# A nanobody against an integron gene cassette protein

The target is a bacterial integron gene cassette protein, and the sequence shown may be one domain of it. The binding site combines a helix, a neighbouring strand region, the loop between them and the end of the chain.

Target sequence: MRNLYTKSLEADIRQACNAAGASEPERNRDGILETTLADGETTVVIVPDEALRLVFKQDGKVTGTAALTGHMASPVMIALLLENANI

Starting nanobody sequence: QVQLQESGGGLVQAGGSLRLSCAASGRRSSNFVMGWFRQAPGKEREFVAAVRWSDGKTYYADSVKGRFTISRDNAKNTVFLQMNSLKPEDTAVYYCAGIQRTPIGGGYEIIFYWGKGTQVTVSS

Numbering is sequential along each chain and follows no antibody scheme. Structures and outcomes alike are computed rather than measured, so every change in binding reflects how a prediction model rates the variant's interface. Each trial edits the running best, initially the starting nanobody, and is compared with it.

## The binding loops and the target's helix

What happens in trial 1, when the binder takes glutamine in place of Phe32, leucine in place of Arg52, valine in place of Ile99 and isoleucine in place of Phe112?

Prediction: The variant ranks far lower. In CDR3, Phe112 lies against the target's Leu68, Met72 and Met77, whereas isoleucine reaches only Met72. The target's Asn84 loses both its packing with Phe32 and its hydrogen bond with Arg52, although Leu52 rests against it. Position 99 makes only glancing contact either way. No single edit can be blamed.

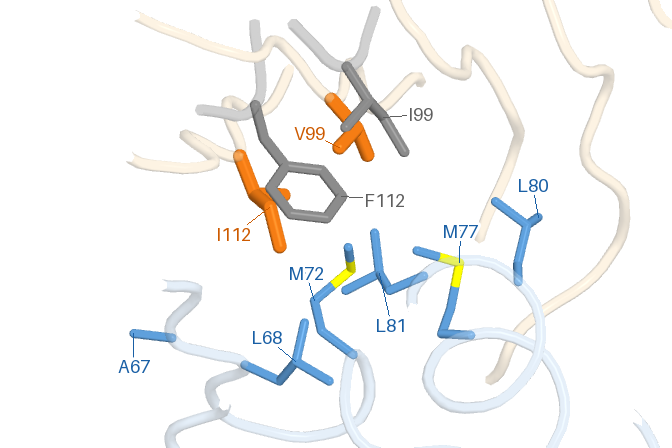
Isoleucine in place of Phe112 and valine in place of Ile99 near the target's Leu68, Met72 and Met77, with old side chains gray, new ones orange and target residues blue. Here and below, any dashes link polar atoms that lie close in one sampled model; some don't hold up in repeat predictions, and the text doesn't count them.

How does glutamine in place of the binder's Tyr59, in CDR2, fare in trial 2?

Prediction: It makes a much poorer predicted binder. Tyrosine covers Val76 and Leu80 on the target's helix and hydrogen-bonds to Glu83 and Asn84. Glutamine keeps just the Glu83 bond, which suggests that polar contact cannot substitute for the ring's hydrophobic cover.

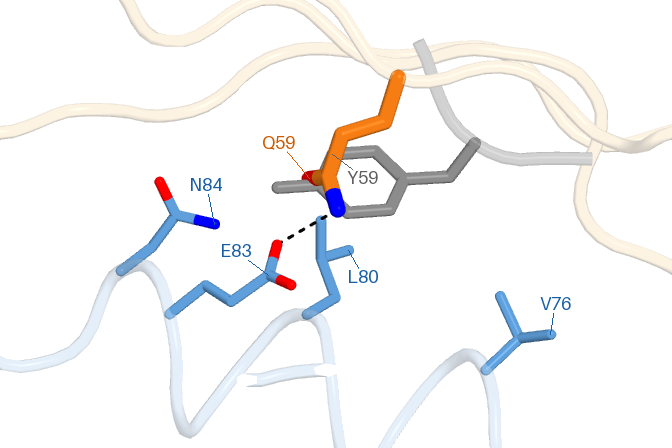
Glutamine in place of Tyr59, beside the target's Val76, Leu80, Glu83 and Asn84.

What does trial 3 bring, with tyrosine in place of Arg52 in the binder's CDR2?

Prediction: The edit is predicted to weaken binding greatly. Tyrosine settles against the target's Asn84 and Ile87, and the binder's Asn31 gains contact with Ile87, but arginine's hydrogen bond to Asn84 disappears. This spot seems to value that bond over extra packing.

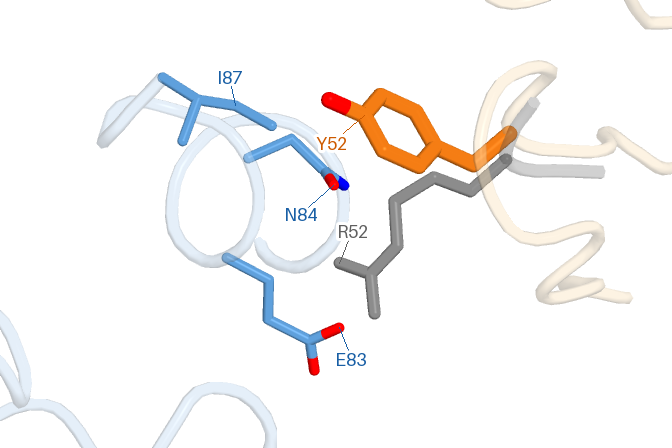
Tyrosine in place of Arg52, near the target's Glu83, Asn84 and Ile87.

And trial 4, with alanine in place of the binder's Tyr59?

Prediction: This design ranks far lower. Alanine only grazes the target's Val76 and has no polar group to offer Glu83 or Asn84. The binder also loses Val33's contact with Leu80 and Arg52's bond to Asn84, so the ring may support its neighbours too. The starting design remains the running best.

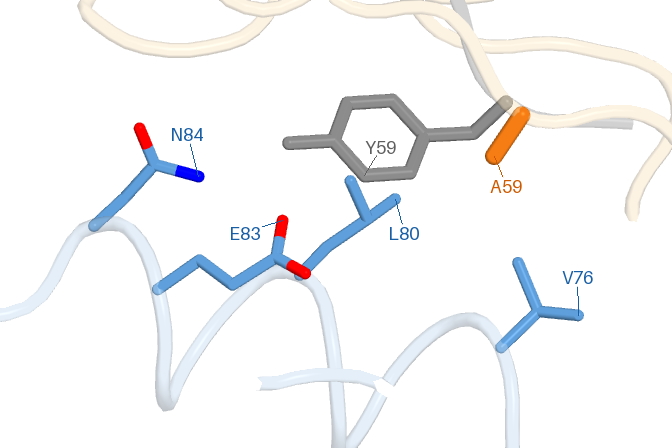
Alanine in place of Tyr59, with the target's Val76, Leu80, Glu83 and Asn84.

## CDR3 along the target's strand

What follows in trial 5 from phenylalanine in place of the binder's Ile110?

Prediction: The result is a better predicted binder and becomes the running best. Both residues pair their backbone with the target's Thr65 and touch Ala66 and Leu81, between strand and helix. Phenylalanine also reaches the target's Phe56, probably filling this hydrophobic space more completely.

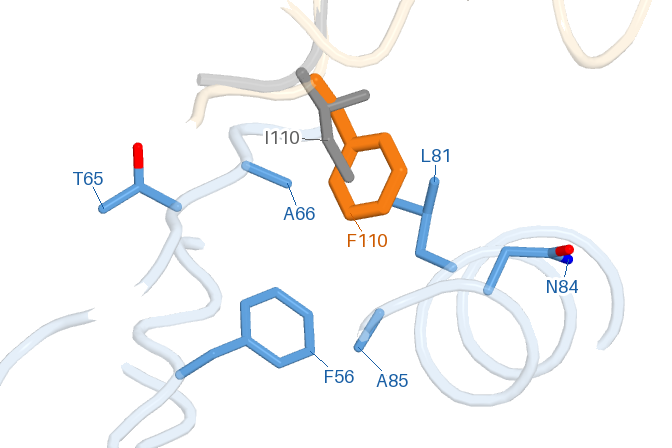
Phenylalanine in place of Ile110, among the target's Phe56, Thr65, Ala66 and Leu81.

How does the design respond in trial 6 to tryptophan in place of the binder's Tyr108?

Prediction: It ranks higher, and the edit is carried forward. Backbone pairing with the target's Thr63 and Thr65 persists, as does packing against Thr63, Gly64 and Ala85. Tryptophan trades a hydrogen bond to Ala85's backbone for one to Thr63's, and its larger ring system reaches Phe56. That added aromatic contact is a plausible source of the gain.

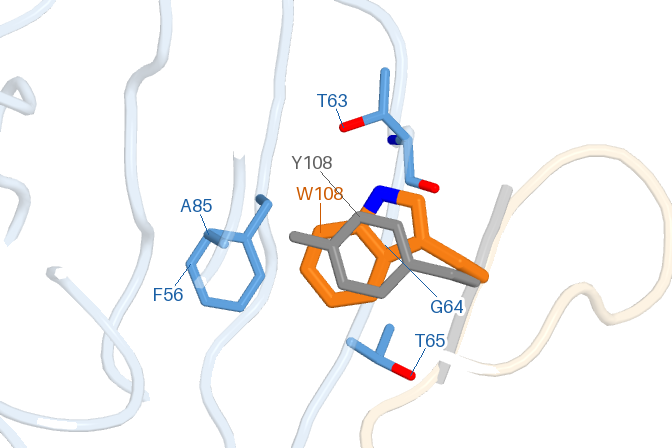
Tryptophan in place of Tyr108, beside the target's Phe56, Thr63, Gly64 and Ala85.

## Around the target's C-terminus

What comes of lysine in place of Arg101, in the binder's CDR3, in trial 7?

Prediction: The rank is about the same, so the running best keeps arginine. Lysine retains the hydrogen bond to the backbone of the target's Ala85, gives up packing there and adds a bond to Ile87's backbone. Either positively charged donor appears to suit this chain end.

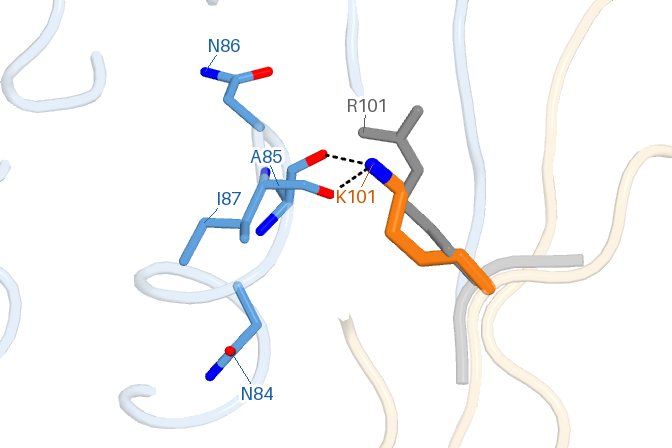
Lysine in place of Arg101, near the target's Ala85, Asn86 and Ile87.

What happens in trial 8, when the binder takes asparagine in place of Arg52, leucine in place of Trp53, tryptophan in place of Tyr59 and lysine in place of Arg101?

Prediction: Together they are predicted to strengthen binding, and all four enter the running best. Trp59 spreads across the target's Val76, Leu80, Glu83 and Asn84, keeping the hydrogen bond to Glu83 but not the one to Asn84. The binder's Phe47 now reaches Leu80 as well. Asn52 preserves the bond to Asn84, Lys101 preserves arginine's contacts with Ala85, and position 53 has no lasting contact before or after. Broader cover of the helix could explain the gain, but the credit belongs to the set.

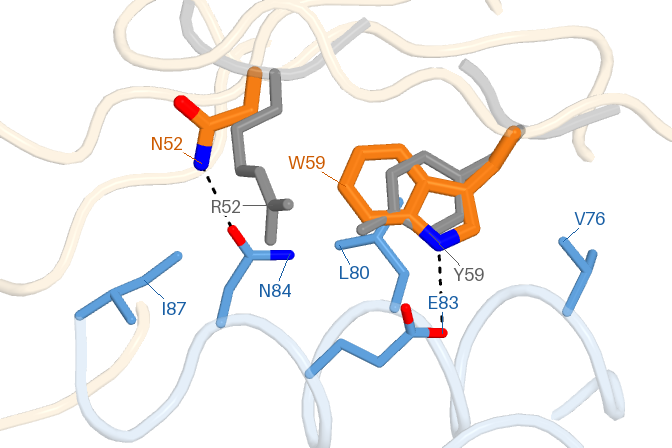
Tryptophan in place of Tyr59 and asparagine in place of Arg52, facing the target's Val76, Leu80, Glu83 and Asn84.

What does glutamate in place of the binder's Lys101 do in trial 9?

Prediction: It yields a poorer predicted binder. Glutamate touches the target's Ala85 and Asn86 and bonds to Asn86's backbone, but lysine's bond to Ala85 goes, as does the one from the binder's Asn31 to Ile87. A negative charge is probably less at home among backbone carbonyls near the chain end.

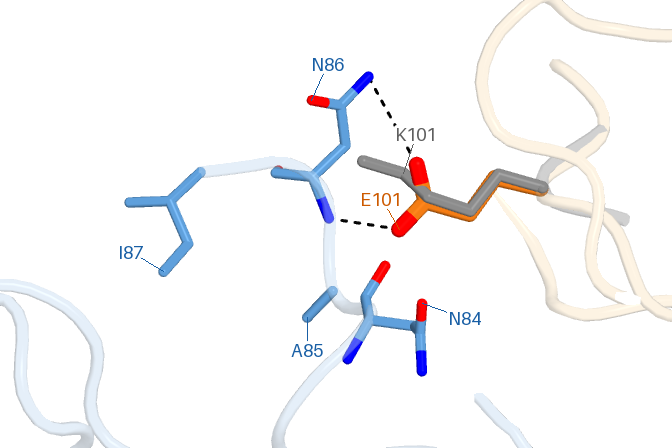
Glutamate in place of Lys101, near the target's Ala85, Asn86 and Ile87.

## Helix and strand together

How does the binder fare in trial 10, with serine in place of Asp55, tyrosine in place of Trp59, glutamate in place of Gln100 and serine in place of Trp108?

Prediction: It ranks far lower. Ser108 keeps the hydrogen bonds to the target's strand but none of tryptophan's packing on Phe56, Thr63, Gly64 and Ala85. Tyr59 regains a bond to Asn84 while no longer covering Val76. Positions 55 and 100 have little or no contact. Lost aromatic surface is a likely cause, though the edits cannot be separated.

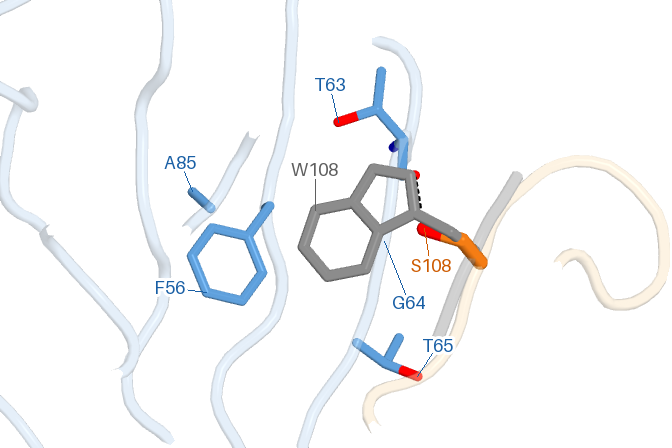
Serine in place of Trp108, with the target's Phe56, Thr63, Gly64 and Ala85.

What about trial 11, which gives the binder tyrosine in place of Trp59, serine in place of Trp108, proline in place of Glu109 and glycine in place of Phe110?

Prediction: The combination is predicted to weaken binding sharply. CDR3 loses both rings that meet the target's Phe56, along with most of its backbone bonding to the strand. Pro109, like glutamate, only brushes the target, but proline and glycine may unsettle the paired backbone. On the helix, Tyr59 holds only Leu80 and Glu83.

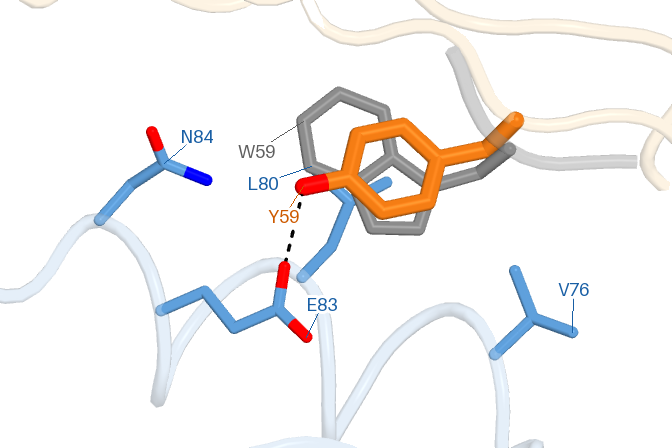
Tyrosine in place of Trp59, against the target's Val76, Leu80, Glu83 and Asn84.

What results in trial 12, when the binder has isoleucine in place of Val33, aspartate in place of Asn52, aspartate in place of Gly107 and tryptophan in place of Phe110?

Prediction: The variant ranks lower. Ile33 adds contact with the target's Asn84, and Asp107 with Thr63. Trp110 keeps most of phenylalanine's contacts, losing Ala85 but bonding to Leu81's backbone. Asp52, however, no longer hydrogen-bonds to Asn84. That loss may matter, but no edit is tested alone here.

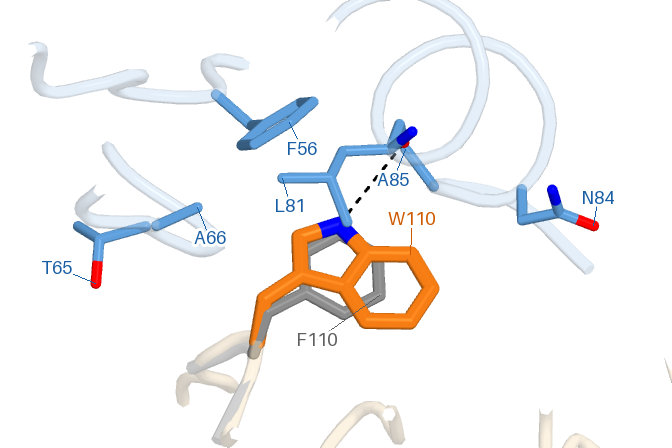
Tryptophan in place of Phe110, among the target's Phe56, Ala66, Leu81 and Ala85.

What is the effect of glutamine in place of the binder's Trp108 in trial 13?

Prediction: This is a much poorer predicted binder. Backbone pairing with the target's Thr63 and Thr65 survives, while the packing on Phe56, Thr63, Gly64 and Ala85 vanishes. The binder's Asn31 also lets go of Ile87. Strand pairing apparently needs a broad side chain to back it up.

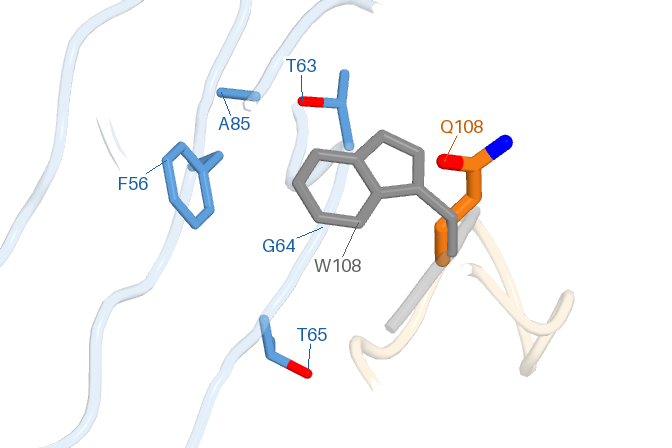
Glutamine in place of Trp108, with the target's Phe56, Thr63, Thr65 and Ala85.

## The helix face

How does lysine in place of the binder's Trp59 perform in trial 14?

Prediction: It ranks lower. Lysine still lies along the target's Val76 and Leu80 and forms a salt bridge with Glu83, but the binder's Lys57 loses its own bridge to that residue. The charge pairing is merely relocated, and a slim chain probably covers the helix less well than a ring.

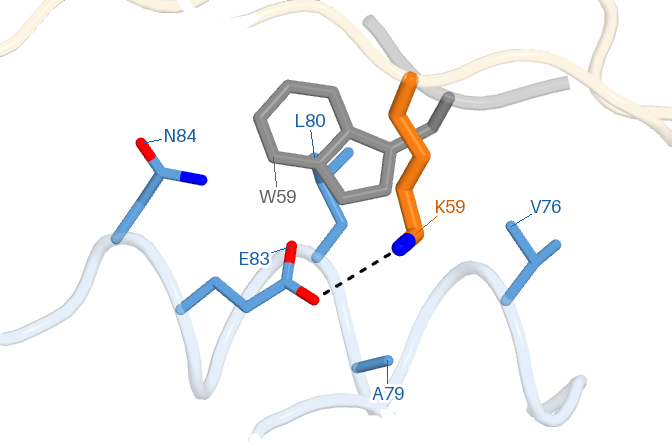
Lysine in place of Trp59, beside the target's Val76, Leu80 and Glu83.

And trial 15, with arginine in place of the binder's Trp59?

Prediction: The edit is predicted to weaken binding. Arginine forms a salt bridge with the target's Glu83 but packs only against Val76, and Leu80 loses contact with the binder's Phe47 too. The charge pair seems not to repay the lost hydrophobic cover.

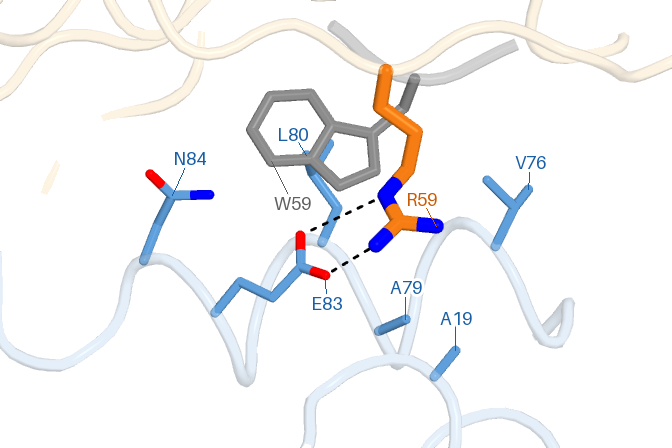
Arginine in place of Trp59, beside the target's Val76, Leu80 and Glu83.

## The strand edge

What does trial 16 show for arginine in place of the binder's Trp108?

Prediction: The design is a poorer predicted binder. Of tryptophan's contacts, arginine keeps only the backbone pairing with the target's Thr65. The binder's Lys101 picks up a bond to Thr63's backbone, yet length and charge appear unable to replace a flat ring against Phe56 and Gly64.

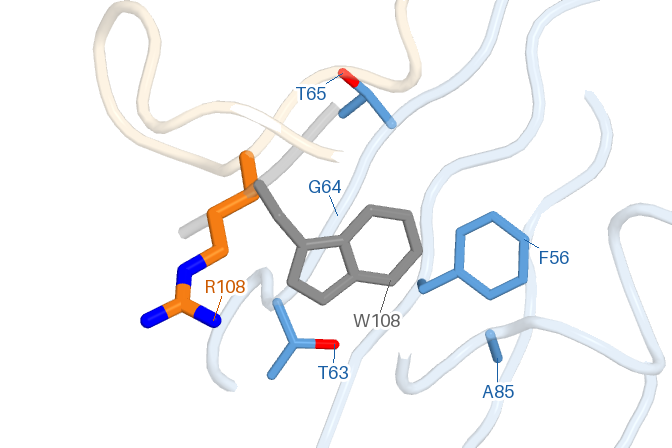
Arginine in place of Trp108, with the target's Phe56, Thr63, Gly64 and Thr65.

What changes in trial 17, with alanine in place of the binder's Gly107?

Prediction: The rank is essentially unchanged, and glycine stays. Alanine's methyl group turns a glancing touch on the target's Thr63 into packing, while the binder loses Glu44's bond to His71 and Lys101's packing on Ala85. This position seems to tolerate a methyl without benefiting.

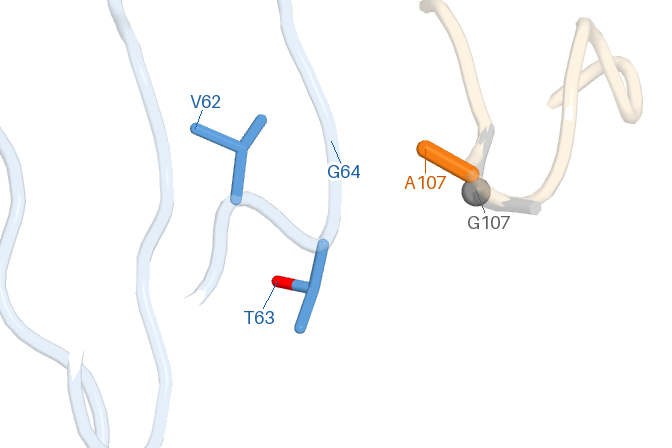
Alanine in place of Gly107, near the target's Val62, Thr63 and Gly64.

## The whole interface

The overall best is the design from trial 8, which ranks far higher than the start and has a confidently predicted interface. It carries Asn52, Leu53, Trp59, Lys101, Trp108 and Phe110.

Final nanobody sequence: QVQLQESGGGLVQAGGSLRLSCAASGRRSSNFVMGWFRQAPGKEREFVAAVNLSDGKTWYADSVKGRFTISRDNAKNTVFLQMNSLKPEDTAVYYCAGIQKTPIGGGWEFIFYWGKGTQVTVSS

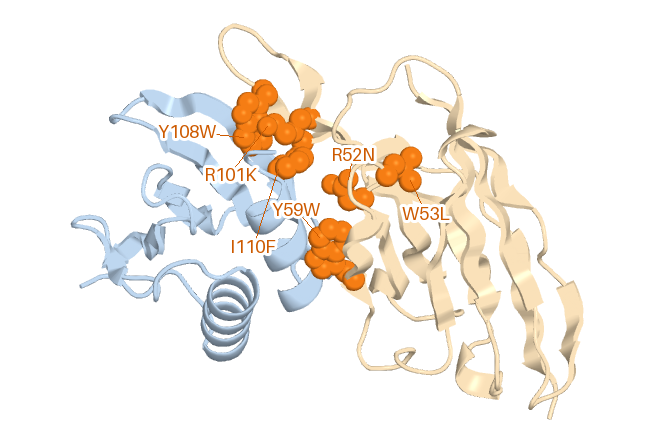
The whole final complex, with the target pale blue, the binder pale orange and side chains that differ from the start as orange spheres.

The predictions favor aromatic cover on both strand and helix. In CDR3, the binder's Trp108 and Phe110 meet the target's Phe56 while their backbone pairs with Thr63 and Thr65. Binder position 59 does best with a ring that spans Val76 and Leu80 and can hydrogen-bond to Glu83, as tyrosine and tryptophan do.

Around these, the favored designs keep a hydrogen bond from binder position 52 to Asn84, through arginine or asparagine, and a positive donor at 101 facing the target's chain end. They also retain the binder's Phe37, Phe47, Phe112 and Trp114 over the patch around the target's Met72 and Met77, and Lys57 beside Glu83, although none of these is tested alone.

The predictions advise against exchanging the rings at 59 or 108 for small, polar or charged side chains, trading the bond at 52 for bulk, or placing a negative charge at 101.